# Side-chain swaps in a nanobody against a DsrE family protein

A lysine on a helix of the target, a DsrE family protein, marked this site: in the starting model it both hydrogen-bonded to the nanobody's backbone and lay against one of its tyrosines. Everything said here about binding, structures and outcomes alike, was computed rather than measured.

Target sequence: MKTLTIILKSGAMMNMDGNFAVKLAESALKKGHKVNMFFYGEGITAIIDKQAPKRFPNLGTTIKELMDKGMVVAACSTCANARGIYEENVIEGCKIGSLTNDLSKYIADSDRVITLTR

Starting nanobody: QVQLVESGGGLVQPGGSLRLSCAASGFTFDEKMMNWVRQPPGKGLEWVSDILAYGGSATYADSVEGRFTIIRDNDKKMVYLQMTSLKTEDTAVYYCARGAPRYYSSSGRYRFNYEGQGTQVTVSS

The two are predicted to dock like this:
Amino acid sequence: MKTLTIILKSGAMMNMDGNFAVKLAESALKKGHKVNMFFYGEGITAIIDKQAPKRFPNLGTTIKELMDKGMVVAACSTCANARGIYEENVIEGCKIGSLTNDLSKYIADSDRVITLTR
Amino acid sequence: QVQLVESGGGLVQPGGSLRLSCAASGFTFDEKMMNWVRQPPGKGLEWVSDILAYGGSATYADSVEGRFTIIRDNDKKMVYLQMTSLKTEDTAVYYCARGAPRYYSSSGRYRFNYEGQGTQVTVSS
């Protein structure tokens, strides 16, 4: 068993980083690994509730399903609040957290850290 | 039609052992993390242990680490809690819960998705 942390910095619909992140996370969970995902910068848009993409996978729904499989998630509060994003408009149960209390612990506990950004 | 049926509770002396069982049906069992939570007399729910989806790793509350073991059997759709070195403070109703608990910052609390009636564990001389 290993622990993987994925830092998603790319916005939903900006590129395919979010889609890659969720496929990687599910594959790692299937292999018995722990997965953390931290949402930073534009990556915060992946956890907005009520996403309704027409031709693309719904990242919000997929992230919620991965949480139910045991993926641990947190989002940068500074990044979220700067974009008008608060607990009431993110997927239920997703933590609005911090670099210090969440990301640093994820990194310290991980065997691999992958950052997805432009 | 989600069902979680807990069993295996009973009366034991301090230092004793018990194995709790949770039979699950009505959902894709192997794709959900599973949890054990407990409610001590006169207190709220507290988290005991979880195990990730598929055949994933387990995590434990500090108060039970080293004494309790969570096990899942995906073929039989069962979750077990093997308890050893039981203490009087382990007295509680034990529930299994499916999926991730939901965090609510307004209350500062997690909510667990349990559906069964639980199984009573009493540790007493």

Numbering runs sequentially along each chain and follows no antibody scheme. That lysine was K69, contacted by binder M33, A53 and Y54. Beside it, target D68 bonded to binder M33, A100 and R102, while binder Y104 and S105 reached target E92 and E87, respectively. Each round made swaps in the binder, starting from the current lead, and only an improved variant replaced that lead.

## Round 1: Y54->L + A100->F

Y54->L + A100->F was predicted to destabilize the complex severely. Binder Y54 had hydrogen-bonded to target E26 and K69 while resting against L29 and K30, and binder A100 had touched target M67. The variant, which was dropped, had no reliable pose. Leucine lacks tyrosine's ring and hydroxyl, a plausible cost, though the phenylalanine may have contributed.

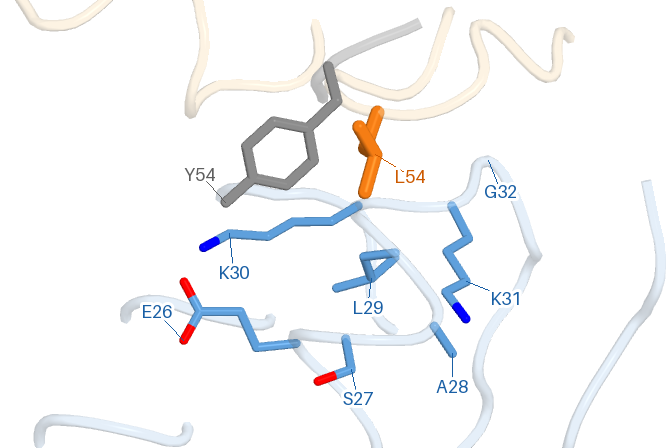
Y54->L overlaid on the earlier pose near target E26, L29 and K30, with the old side chain gray, the new one orange and target residues blue. The close-ups each come from a single predicted structure, whose polar contacts are dashed; the discussion ignores those that don't recur across predictions.

## Round 2: L52->F + Y54->G

The modelled effect of L52->F + Y54->G on binding was strongly detrimental. Binder L52 had rested on target K34 and G70, but the variant could not be placed with confidence. Glycine removed the whole Y54 side chain while phenylalanine added bulk nearby, and either could explain the loss.

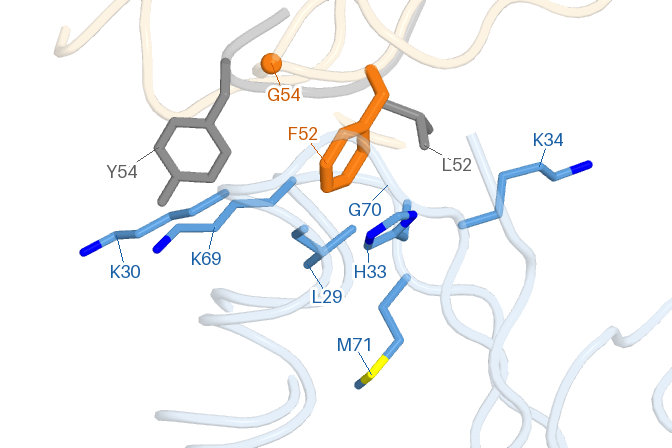
L52->F + Y54->G overlaid on the earlier pose near target L29, K34, K69 and G70.

## Round 3: S57->E + S105->K + S106->R

The S57->E + S105->K + S106->R variant showed reduced predicted binding. Binder E57 touched target M1, as serine had. K105 lay against target E87 without the hydrogen bonds S105 had made, and R106 turned a marginal contact into no lasting one. Binder Y54 also lost its bond to target E26. Positive charge near E87 apparently did not replace a short, well-placed hydroxyl.

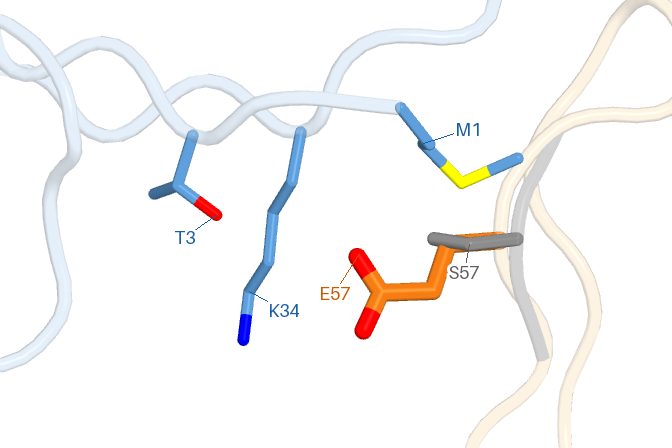
S57->E beside target M1, T3 and K34.

## Round 4: E31->D + A100->I + Y103->H

Applied to the current lead, E31->D + A100->I + Y103->H disfavored binding in the model. Binder D31 gained a salt bridge to target K69, and position 103 stayed peripheral. I100 still touched target M67 but lost the backbone bond to D68, perhaps because isoleucine branches close to the main chain. Binder Y54's bond to target E26 and binder S105's backbone bond to target E87 also disappeared. The starting design remained the lead.

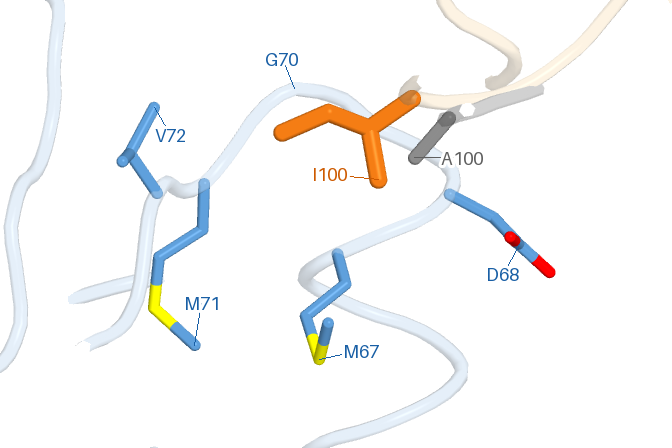
A100->I beside target M67, D68 and V72.

## Round 5: S57->G + Y103->W

For S57->G + Y103->W, the computed verdict was improved binding. Where binder Y103 had only grazed the target, W103 lay against K95 and formed a backbone-to-backbone hydrogen bond with G93. A broad ring suits the hydrocarbon stem of a lysine and may have steadied the loop. Binder G57 gave up most of serine's contact with target M1. Both swaps were carried forward, their separate contributions unknown.

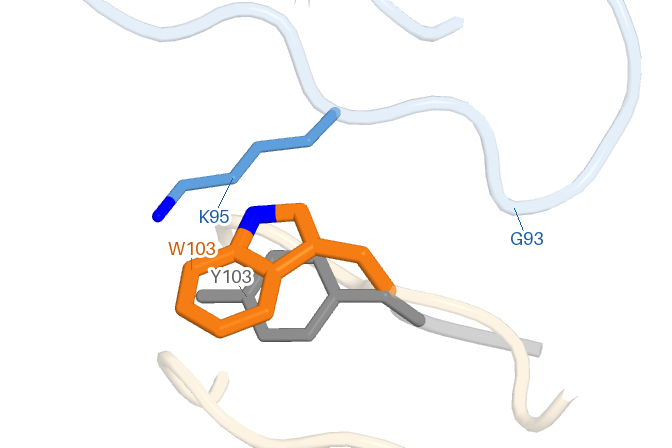
Y103->W beside target G93 and K95.

## Round 6: G99->D + R102->Y

The predicted outcome of G99->D + R102->Y was a greatly destabilized complex. Binder G99 had skimmed target D68, and R102 had lain against target E92 and G93 despite the like charge of nearby K64. No dependable pose emerged. Adding an acid and removing a base near target D68 and E92 probably made a poor electrostatic match.

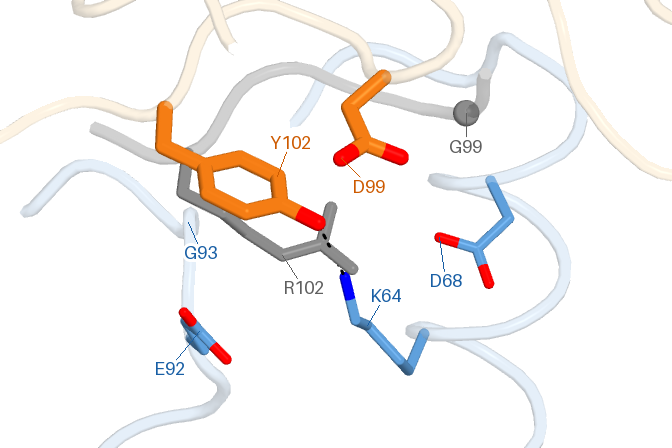
G99->D + R102->Y with target K64, D68, E92 and G93.

## Round 7: M33->W + S106->H

The effect of M33->W + S106->H on predicted binding was highly detrimental. Binder M33 had fitted against target D68, K69 and G70, bonding backbone to backbone with D68, whereas S106 hardly reached target E87. The variant's placement was uncertain. Tryptophan may have been too bulky and rigid for a space filled by flexible methionine.

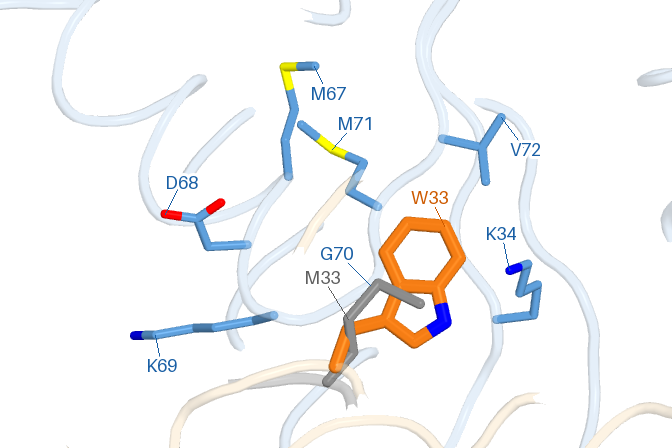
M33->W with target D68, K69 and G70.

## Round 8: L52->N + A100->Y + W103->Y

The L52->N + A100->Y + W103->Y variant showed improved binding in the model and became the current lead. Binder N52 left target K34 and G70 to touch L29 and hydrogen-bond to its backbone. Y100 kept alanine's contacts with target M67 and D68, extended to V72 and G93, and bonded to the V73 backbone. Y103 stayed on target K95 without tryptophan's bond to G93.

Elsewhere, binder G57 gained a backbone bond with target G32, binder T59 met target K34, and binder R102 slipped off target G93. Polar groups finding exposed target backbone offer a likely explanation, though no swap was isolated.

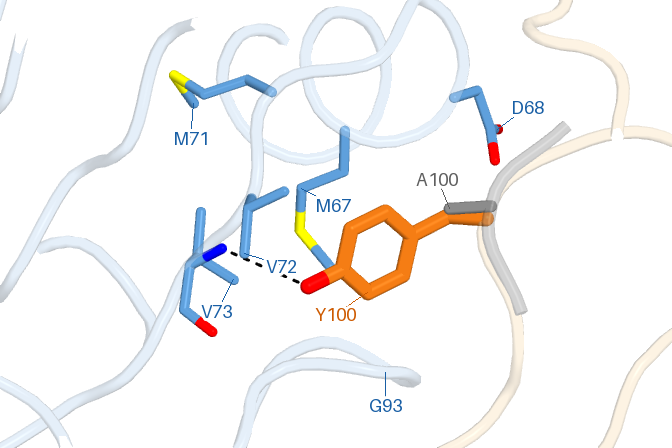
A100->Y among target M67, D68, V72, V73 and G93.

## Round 9: T59->R + P101->R

Applied to the current lead, T59->R + P101->R was predicted to favor binding, and both swaps were kept. Binder T59 had merely touched target K34. R59 also reached target V72 and hydrogen-bonded to N36 and the V35 backbone, as arginine's length and donor-rich tip allow. R101, like proline, only brushed target G93, although it could have altered the loop's shape.

Binder Y100 traded target V72 and V73 for packing against D68 and a bond to the E92 backbone, and binder R102 again came near target K64.

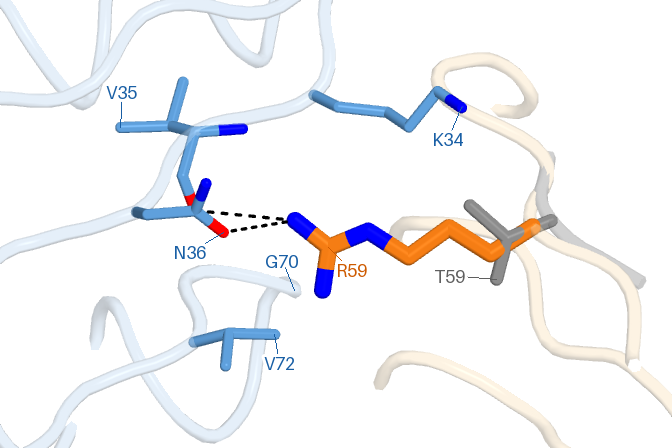
T59->R beside target K34, V35, N36 and V72.

## Round 10: K32->V + A53->E

The computed verdict on K32->V + A53->E was much worse binding. Binder K32 had formed a salt bridge with target D68, and A53 had sat against target K69, backbone bonded to backbone. The variant yielded no trustworthy pose. Valine cannot make that bridge, and glutamate may have fitted poorly despite the nearby lysine.

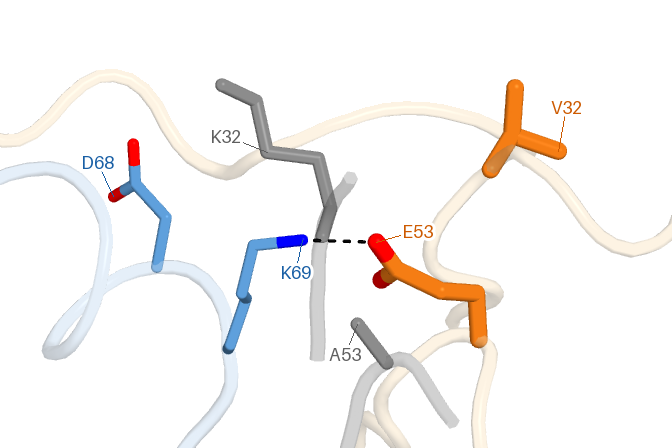
K32->V + A53->E with target D68 and K69.

## Round 11: G56->S + R102->H + Y103->L

G56->S + R102->H + Y103->L sharply destabilized the modelled complex. Binder S56 gained bonds to the backbone of target L29 and G32, and H102 kept arginine's contact with target G93. However, L103 lost the lead's packing on target K95 and its regained backbone bond with G93. Binder N52, Y54 and G57 lost bonds to target L29, K69 and G32, respectively. Serine may have displaced its neighbors, and new contacts from binder Y100 and Y104 did not compensate.

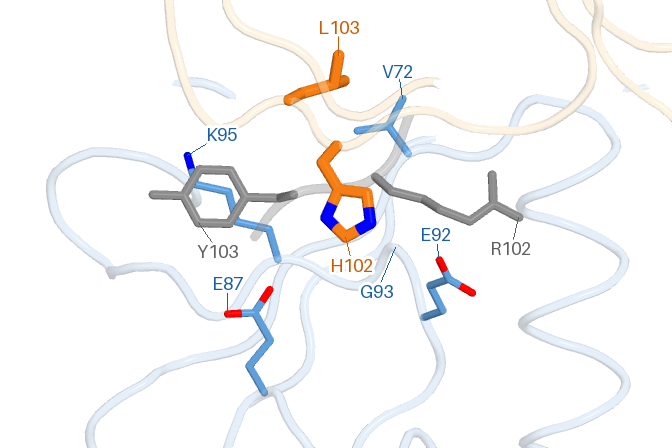
R102->H + Y103->L near target E92, G93 and K95.

## Round 12: A53->F + Y54->V + G57->Y

The expected effect of A53->F + Y54->V + G57->Y on binding was detrimental. Binder V54 retained only target K30, while F53 kept its backbone bond and covered target L29, K30 and K69, perhaps partly replacing the missing ring. Y57 exchanged glycine's bond with target G32 for contacts with M1 and K34. Binder S106 gained bonds to target E87, but binder K32 lost its salt bridge and R59 its bond to target N36.

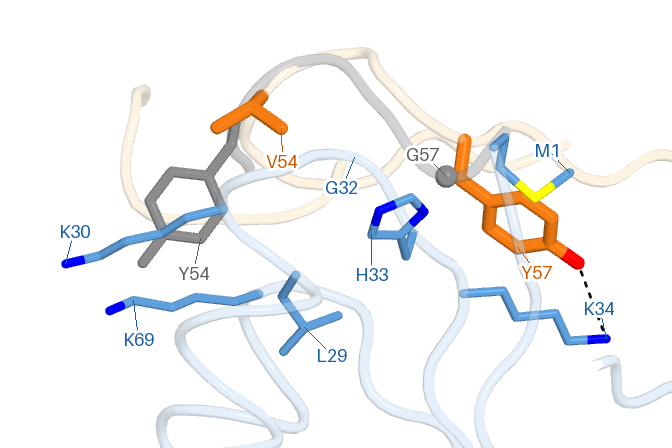
Y54->V + G57->Y near target M1, K30, G32, K34 and K69.

## Round 13: G57->F + R59->T

The G57->F + R59->T variant showed weaker computed binding. Binder F57 lay against target M1 and K34 but lost the backbone bond to G32, and T59 held none of arginine's contacts on the target strands. Binder N52 and Y54 also lost bonds to target L29 and K69. Added nonpolar contact seemed a poor exchange for these hydrogen bonds.

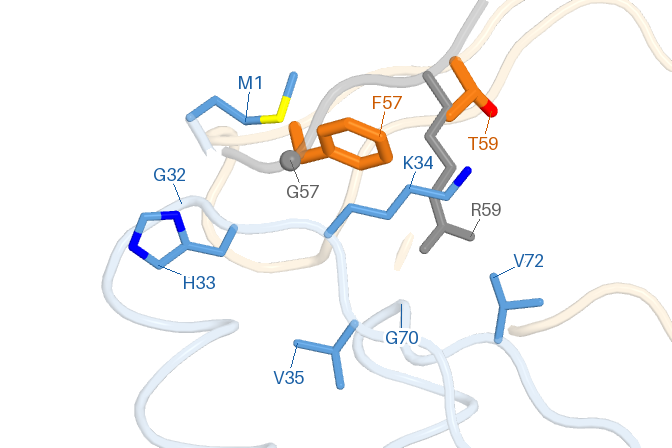
G57->F + R59->T near target M1, G32, K34 and V35.

## Round 14: A53->T + Y54->H

Applied to the current lead, A53->T + Y54->H strongly disfavored predicted binding. Both original residues had gripped target K69, and the variant settled into no reliable pose. Histidine is aromatic and polar but shorter than tyrosine, so it may not have spanned target E26 and K69. Threonine's branch could also have crowded the backbone pairing.

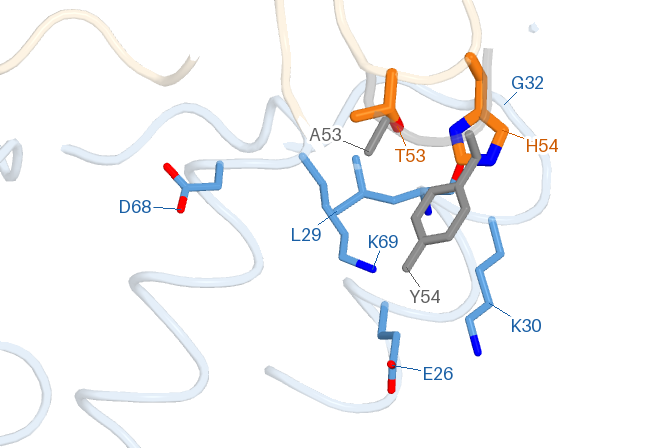
A53->T + Y54->H with target E26, L29, K30 and K69.

## Round 15: Y54->D + Y104->R

With Y54->D + Y104->R in the binder, modelled binding worsened greatly. D54 replaced all of tyrosine's contacts with a bond to the backbone of target G32. R104 still touched target E92 but bonded instead to the backbones of E87 and V90. Binder N52 shifted from target L29 to H33, and binder R59 released target N36. Gains such as a salt bridge from binder R111 to target E92 apparently could not offset these losses.

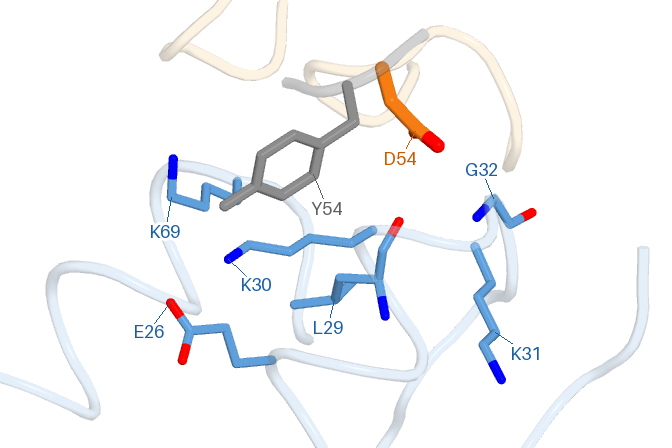
Y54->D near target E26, L29, G32 and K69.

## Round 16: G99->N + R102->Y

G99->N + R102->Y was computed to destabilize the complex heavily. Neither new residue held a lasting contact, whereas binder R102 had rested on target G93. Binder K32 lost its bridge to target D68, and binder Y100 its bonds to target D68 and E92. Since asparagine is neutral, the added acid was probably not the whole explanation in round 6. The loop may need glycine's flexibility, the arginine, or both.

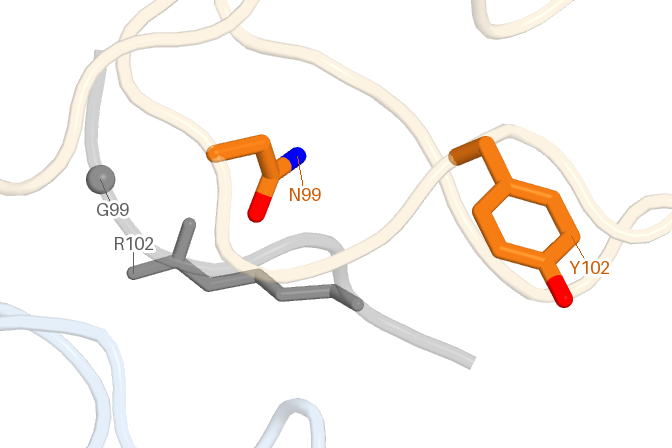
G99->N + R102->Y with the old binder overlaid on the new pose and no target residue near enough to draw.

## Round 17: M33->D + R59->E + Y103->N

The predicted effect of M33->D + R59->E + Y103->N on binding was severely detrimental. Binder M33, R59 and Y103 had engaged the target around D68, K34 and K95, respectively, and the variant could not be confidently positioned. D33 would put an acid beside target D68, E59 lacks arginine's donors, and N103 has no ring, so any of them might have been responsible.

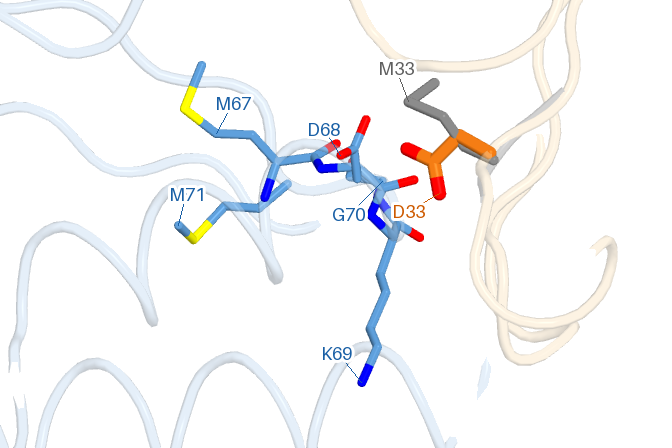
M33->D overlaid on the earlier pose near target D68, K69 and G70.

## The final design and what this target wants

The best design was the lead from round 9, predicted to bind far better than the start. It carried L52->N + S57->G + T59->R + A100->Y + P101->R, with position 103 back at tyrosine.

Final nanobody: QVQLVESGGGLVQPGGSLRLSCAASGFTFDEKMMNWVRQPPGKGLEWVSDINAYGGGARYADSVEGRFTIIRDNDKKMVYLQMTSLKTEDTAVYYCARGYRRYYSSSGRYRFNYEGQGTQVTVSS

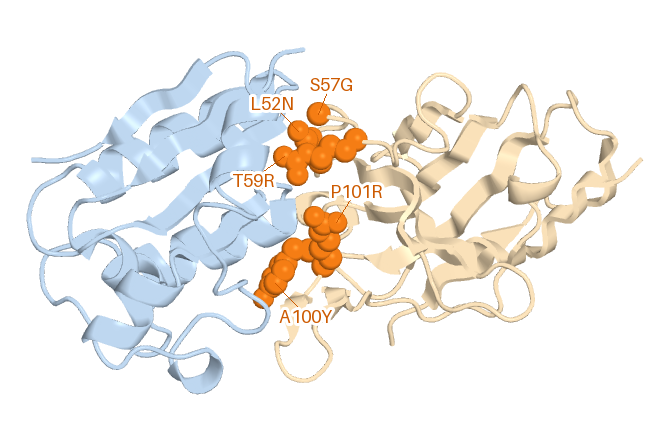
The final complex, with the target pale blue, the binder pale orange and side chains that differ from the start as orange spheres.

Because swaps always came in groups, preferences at single positions are inferences. Around target D68 and K69, the predictions favored a positive K32, a flexible, nonpolar M33, a small A53 and tyrosine at binder position 54. Every variant that replaced Y54 fared worse, consistent with a need for both ring and hydroxyl.

Along target L29 to N36, they favored partners for exposed backbone: an amide at binder 52, glycine at 57 and a long arginine at 59. Toward target M67 and the stretch from E87 to K95, they favored binder G99 and R102, tyrosines at 100 and 104, tyrosine or tryptophan at 103, and a small hydroxyl at 105. The contacts did not explain any preference for R101.

The predictions argued against tryptophan or aspartate at binder 33, large side chains at 57 and smaller ones at 103. More generally, they disfavored variants that gained a local contact while giving up the binder's hydrogen bonds to target E26, D68 or K69.